User: The target is a Crp/Fnr family transcriptional regulator from Dyella: MEPTSSMLGEIRATRELQIRTVIEQAPWFEGGRPETLAALLDHATARQLRRGDSLSRSGERIQQLTLIIDGVLEVSFTARSGRRHITGYAVQGELFNLVPFMDGQGAGRDTVALTDTLILQLSRPLVTTLMAEDPALSAGITLLLCQRSRHTYDALTDTALLSLRQRLVRMLLHLGSQVGRPRADGIHLLPKMSQTQLAEYVGGSRTKINQELKQLEQEEIIKVAYSKIVIRDEARLMAIAIDR
The starting binder is a nanobody: QVQLVESGGGSVQAGGSLRLSCAASGNTSDIVLLGWFRQGPGKEREGVASINLKTGKIYYTDSVKGRFTISQDNAKNTIYLQMNSLKPEDTAMYFCAGMGKYHSGPTRGYLQFYWGRGTQVTVSS

Computed backbone of the complex, before any changes:
């Protein structure tokens, strides 16, 4: 049974409200003009990715800026050996591929949809025009790039100064906030991550990561089964993460 | 960025009560967890209580369970620590601390941590 024209109009209005809400709440849009929001809604392209669909590959020339409306993108690179290394996730409200879009130097990583993902794709003429016409948008994107630069510097500092336990705990908290699903028994991390993947993500040996995971599990702070991680006590993770 | 300002510290006799507050200002929408830490004379800093601002889940260290209550007022971006049945062992500088998230451009996300300046709590015997 096909929907009526009234039902189709309601579905389109619901999607538009979802997109509007994401843009309005995004930190990079703070202070943006109503005309900028209207232009994004009118001229951007909505695209539904199915789980497993590729968004971009390393080296690919990026012609469109991506805004994630709903869902999760998984970011990785493929080593010369052919092995795929997960390096991060991108979630609702995030501008993805911003750097290669801005500097034209090709995507740095491979990106696939971890879940069914709704994105908004923004053409270069659209973005360029809106940044020129709306100083708040230009400032917001600039501040986002500054924040990402600080994250990179802080991550390097953390590797030098924090214990492996603290780095692992901080990674678990971040994954929990990004890709965690709250349940009665804790926060279930959406991606499955092996001890090897966790060690590569955190920057430590597989053996030492396994020891730290076992200790956290013995303390009932997490549960690990078949590479699935459940955060049982997020507040105790925070206490460990904050202690320096 | 985010600033955390504590208030409500002071001196009380054992068995007394105090209520601490921590007001958060700045880009508070990115804060995920807020909590209280304390550092007693000659001791290392320890976690006391925390609250997840998204889920409302609360943690207490064992030594304060049943005596301390953390709560939040979202309208004012403020959390509170109600401290009842205070003991001399609770004497410490109490710090508000927060955890927020950054979006990462490189390869992994990063958490931003915020600290207040602290407020002194002194419990006399």
């Amino acid at each position: 049974m096909e929907p009526t024209s009234s039902m189709l109009g309601e579905i389109r209005a619901t999607r538009e409200l979802q997109i509007r809400t994401v843009i309005e709440q995004a930190p990079w849009f703070e202070g943006g003009r109503p005309e900028t929001l209207a232009a994004l809604l009118d001229h951007a392209t909505a695209r539904q990715l199915r789980r497993g669909d590729s968004l971009s590959r390393s080296g690919e020339r990026i012609q469109q800026l991506t805004l994630i409306i709903d869902g999760v993108l998984e970011v990785s690179f493929t080593a010369r050996s052919g092995r795929r290394h997960i390096t991060g996730y991108a979630v609702q409200g995030e501008l993805f591929n911003l750097v290669p879009f801005m500097d034209g130097q090709g995507a740095g990583r491979d990106t696939v949809a971890l879940t069914d993902t709704l994105i908004l794709q923004l053409s270069r003429p659209l973005v360029t025009t809106l940044m020129a016409e709306d100083p708040a948008l230009s400032a917001g994107i600039t501040l986002l790039l500054c924040q990402r630069s600080r994250h990179t510097y802080d991550a390097l500092t953390d590797t030098a100064l924090l214990s492996l336990r603290q780095r692992l705990v901080r990674m678990l908290l971040h994954l929990g906030s990004q890709v965690g699903r709250p349940r009665a028994d804790g926060i279930h991390l959406l991606p499955k991550m092996s001890q090897t993947q966790l060690a590569e993500y955190v920057g430590g040996s597989r053996t030492k990561i396994n020891q730290e995971l076992k200790q956290l599990e013995q303390e009932e702070i997490i549960k690990v089964a078949y590479s699935k991680i459940v955060i049982r006590d997020e507040a105790r993770l925070m206490a460990i993460a904050i202690d320096r | 960025q985010v600033q955390l300002v504590e208030s409500g510290g002071g001196s009380v006799q054992a068995g007394g009560s105090l209520r601490l507050s921590c007001a958060a200002s700045g880009n508070t929408s990115d804060i995920v967890l807020l909590g209280w830490f304390r550092q007693g004379p000659g001791k290392e800093r320890e976690g006391v209580a925390s609250i997840n601002l998204k889920t409302g889940k609360i943690y207490y260290t064992d030594s304060v369970k049943g005596r301390f209550t953390i709560s939040q007022d979202n309208a004012k971006n403020t959390i509170y620590l109600q401290m009842n049945s205070l003991k001399p062992e609770d004497t410490a500088m109490y710090f508000c601390a927060g955890m927020g998230k950054y979006h990462s451009g490189p390869t992994r996300g990063y958490l931003q941590f915020y600290w207040g300046r602290g407020t002194q709590v002194t419990v006399s015997s």
How does it sit?

Reply: All structures and binding effects here are computed, not measured. Numbering runs sequentially along each chain, without an antibody scheme. The binder's CDR3 lies against target helices, with Y102 and Y110 on H151, and M99, L111 and F113 covering R170, L173, H174, M238, A241 and I242. Framework residues F37 and W115 also meet target I242, while CDR1's L33 and CDR2's N52 reach E234.

User: Take R108G in CDR3. The arginine rests on target Y201 and hydrogen-bonds to the backbones of T87 and Y201. True or false: this mutant and the starting design bind about equally?

Reply: True, as predicted, so the start remains the working design. Glycine only grazes target T87, G88, Y89, H174 and Q178, suggesting that the arginine's contacts add little in this pose.

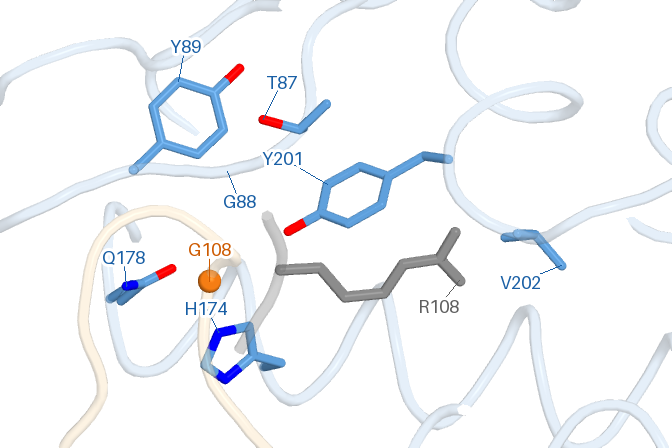
R108G near target T87 and Y201, with the old side chain gray, the new one orange and target residues blue. These views use one predicted model apiece and draw its polar contacts as dashes; the discussion ignores those that don't recur across predictions.

User: P106S changes a CDR3 proline that just brushes target R148. Stronger or weaker candidate?

Reply: Neither; predicted binding is similar, and the proline stays. Serine lightly touches target V75 and F96, apparently trading one marginal contact for another.

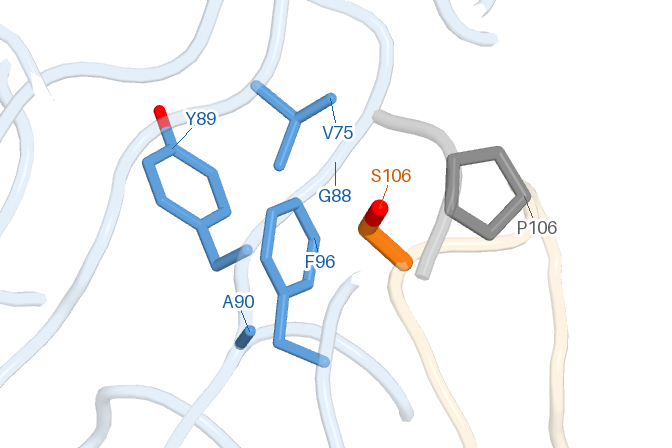
P106S near target V75 and F96, with the old binder laid onto the new pose.

User: In CDR3, Y102 packs against target H151, T107 skims T87, G88 and R109, and F113 covers R170, A241 and I242. Does Y102Q/T107H/F113V improve binding?

Reply: No, predicted binding declines, and the mutant is dropped. It has no reliable pose. Removing two aromatic rings plausibly costs packing, but no single mutation can be blamed.

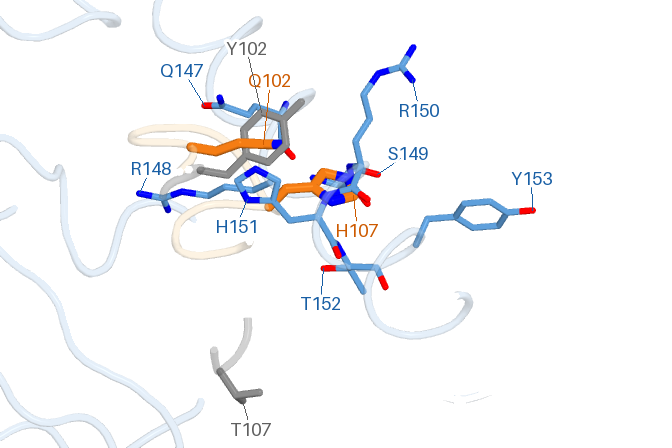
T107H and Y102Q near target R148, H151 and T152, with the mutant laid onto the earlier pose.

User: T55F replaces a CDR2 threonine with no steady target contact. Is it true that binding stays about equal?

Reply: False; the mutant is predicted to bind better and becomes the working design. F55 settles on target G180, P182 and I187, a nonpolar patch that a large ring probably reaches better than threonine. The pose also shifts: binder K54 bonds to the S177 backbone, F37 gains M238 and N52 packs against E234, while Y59 leaves R236.

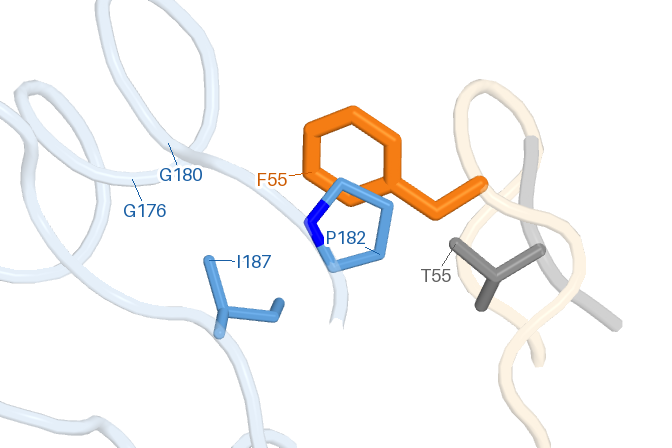
T55F beside target G180, P182 and I187.

User: Consider F55G/G109K/L111I. F55 covers that patch, and in CDR3, G109's backbone bonds to target H151 while L111 lies on R170, L173 and H174. Stronger or weaker?

Reply: Much weaker, the predictions suggest, so it is set aside. No dependable pose emerges. Losing the ring, crowding the glycine site and changing leucine's branching could each contribute.

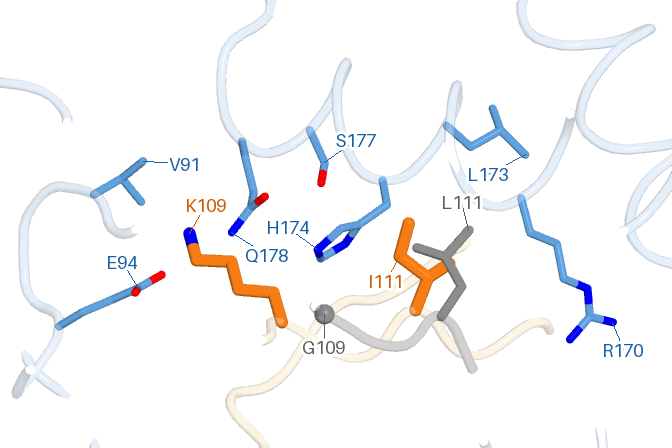
L111I and G109K near target R170, L173 and H174.

User: K101V/H103Y/G105S is all in CDR3. K101 rests on target H174, H103 grazes L144, Q147 and R148, and G105 grazes Y89, E94 and R148. Does binding improve?

Reply: Yes, predicted binding improves, and all three are carried forward. V101 meets target S177, Y103 packs against E94 and Q178, and S105 lightly touches E94 and R148. The new packing may outweigh the hydrogen bonds lost from binder R108 and Y110 to H151, and from Y110 to D158. Credit belongs to the set.

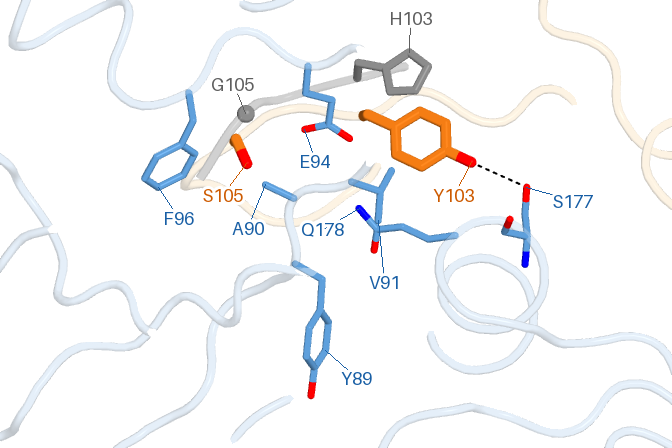
H103Y and G105S near target E94, S177 and Q178.

User: G109 in CDR3 now only brushes target H174. True or false: G109F binds about as well as the working design?

Reply: False; it is predicted to bind far worse and is rejected. No convincing pose is found. The loop may need glycine's small size or backbone freedom, which would also fit the earlier mutant containing G109K.

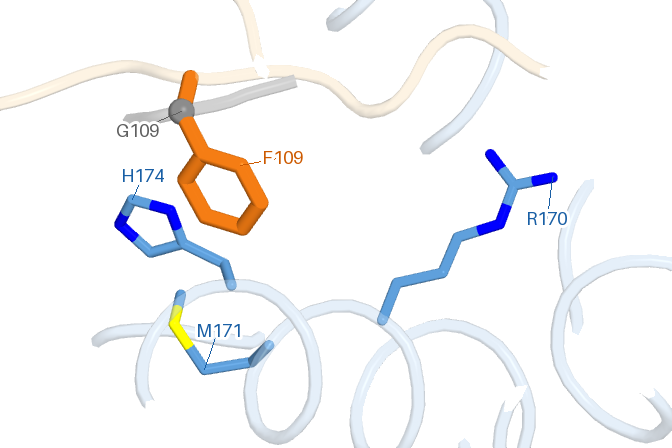
G109F near target R170, M171 and H174.

User: What about F113V alone? This CDR3 ring spans target R170, M238, A241 and I242. Stronger or weaker?

Reply: Far weaker in the predictions, so F113 stays. Valine keeps only I242, and binder K57 loses G186. A short side chain probably cannot fill this largely nonpolar site between helices.

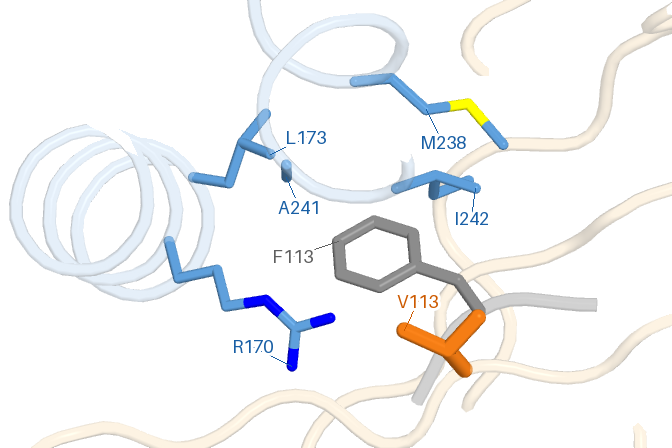
F113V among target R170, M238, A241 and I242.

User: CDR1's D30 has no lasting target contact, CDR2's S50 sits against target A235, and CDR3's Y110 lies on H151 and D154. Is binding improved by D30E/S50D/Y110W?

Reply: No, predicted binding falls sharply, and none is kept. The pose is uncertain. A charge pressed against A235 or a bulkier ring at 110 could be responsible, but their effects cannot be separated.

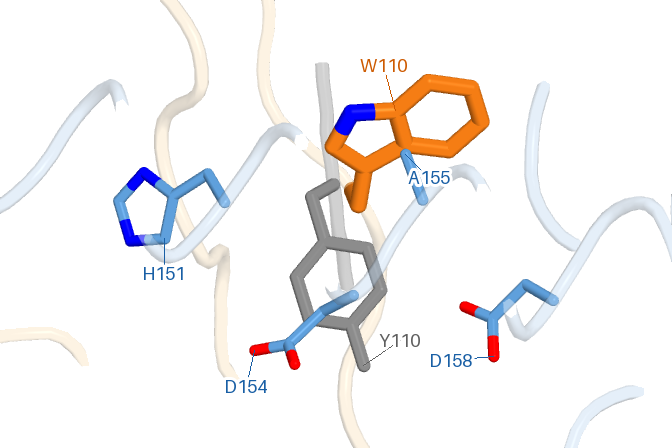
Y110W near target H151 and D154, with the mutant laid onto the earlier pose.

User: K57 in CDR2 touches target P182 and G186 and bonds to the R183 backbone. My claim is that K57Q binds about equally. True?

Reply: True, by prediction, and the working design keeps lysine. Glutamine preserves the R183 bond and packs against I187 instead. A hydrogen-bond donor seems sufficient here, without a positive charge.

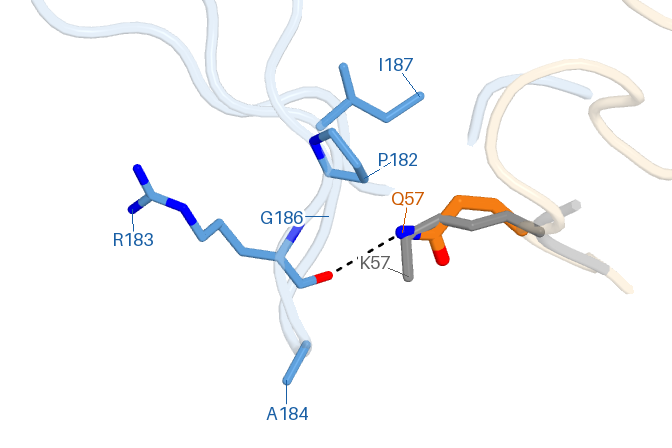
K57Q beside target P182, R183 and I187.

User: F113Y adds a hydroxyl to the ring lying on target R170, M238, A241 and I242. Stronger or weaker candidate?

Reply: Much weaker, as modelled, and it is discarded. With no trustworthy pose, the cause is unclear, but the site may be too snug or nonpolar to take a hydroxyl without cost.

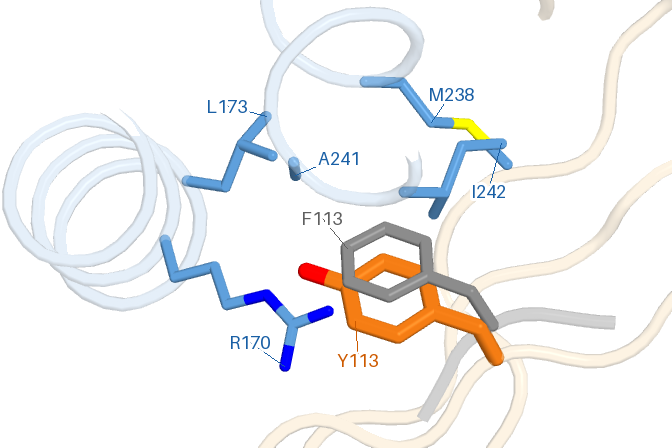
F113Y near target R170, M238 and I242.

User: CDR1's L33 packs against target E234 and M238. In CDR3, S104 grazes R148, and R108 now only skims T87, T159, Y201 and V202. Does L33A/S104H/R108N improve binding?

Reply: No, predicted binding declines, so the working design stands. H104 gains packing on target R148 and N108 on Y201, but A33 barely reaches E234 and loses M238. That lost hydrophobic contact is a plausible cause, though it is not isolated.

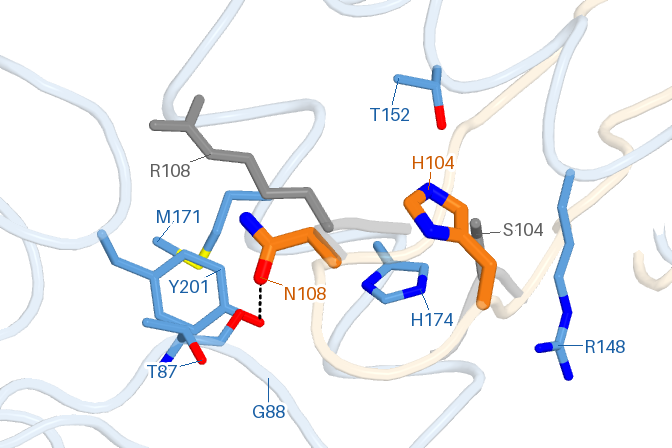
R108N and S104H near target R148 and Y201.

User: In CDR3, V101 meets target S177, R108 skims the area around T87 and Y201, and F113 covers R170, M238, A241 and I242. True or false: V101L/R108P/F113Y leaves binding about equal?

Reply: False; predicted binding is far worse, and the mutant is dropped. L101 meets target H174, P108 packs against T87 and Y201, and Y113 bonds to R170 but loses M238. Binder T107 gains A155 and Y110 bonds to D154, while K57 loses G186. The added contacts do not explain the decline; F113Y is suspect, given its result alone.

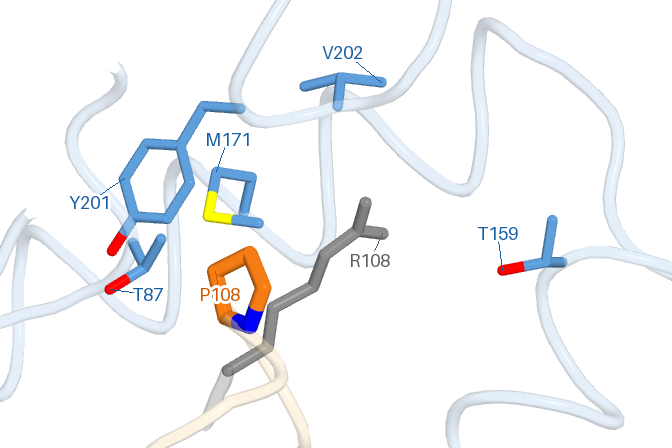
R108P near target T87 and Y201.

User: Also in CDR3, Y103 lies on target E94 and Q178, Y110 on H151 and D154, and F113 on the R170 and M238 site. Is Y103A/Y110N/F113M stronger or weaker?

Reply: Weaker, the predictions indicate, so it is not adopted. A103 just brushes target E94, N110 retains only H151, and M113 keeps A241 and I242. Binder M99 also loses M238. Removing three rings probably thins the packing, in unknown shares.

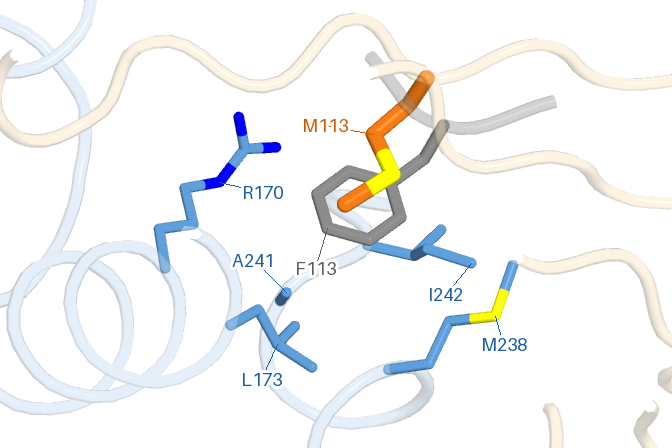
F113M near target M238, A241 and I242.

User: In the working design, P106 in CDR3 makes a backbone hydrogen bond to target T87. Does P106S improve binding in this setting?

Reply: Yes, predicted binding improves greatly, and it becomes the working design. Serine itself only grazes target R148. The gains lie elsewhere: binder Y59 bonds to E234, Y103 packs against S177 and S105 against A90, though F37 loses M238. Freeing the backbone from proline may let the loop settle. The same mutation made little difference at the start, so its value seems to depend on the intervening changes.

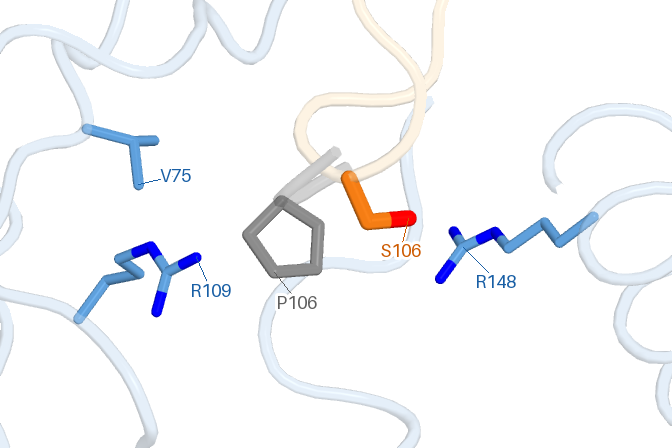
P106S near target V75, R109 and R148.

User: Which design is best overall?

Reply: The one carrying T55F/K101V/H103Y/G105S/P106S, which has a confidently modelled interface and is predicted to bind far better than the start: QVQLVESGGGSVQAGGSLRLSCAASGNTSDIVLLGWFRQGPGKEREGVASINLKFGKIYYTDSVKGRFTISQDNAKNTIYLQMNSLKPEDTAMYFCAGMGVYYSSSTRGYLQFYWGRGTQVTVSS

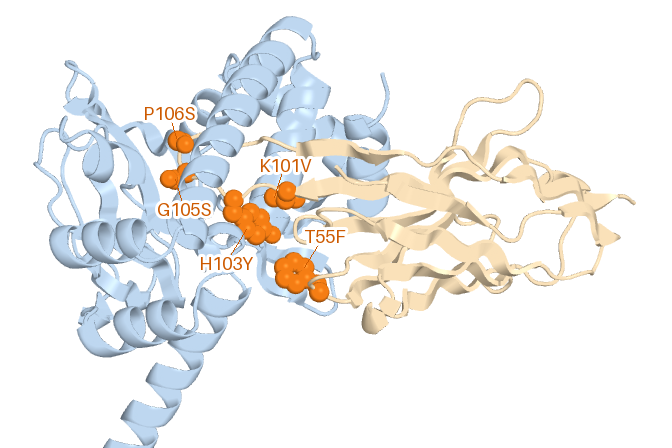
The final complex, with the target pale blue, the binder pale orange and side chains differing from the start as orange spheres.

User: What does this target want from a binder?

Reply: The predictions favor phenylalanine at binder position 113, against target R170, A241 and I242, and a large nonpolar side chain at 55, over P182 and I187. Binder L33, F37, M99, L111 and W115 complete the hydrophobic cover around L173, M238 and I242, while Y102 and Y110 lie on H151, although none is tested alone.

In CDR3, they favor V101, Y103 and S105 as a set, accompanied by serine at 106. That arrangement lets Y103 hydrogen-bond to target S177 and S105 to E94. Binder position 57 accepts lysine or glutamine as a donor to the R183 backbone, and arginine at 108 looks dispensable, at least in the starting pose.

They disfavor valine or tyrosine at 113, bulk at 109, and combinations that strip several aromatic rings from the interface.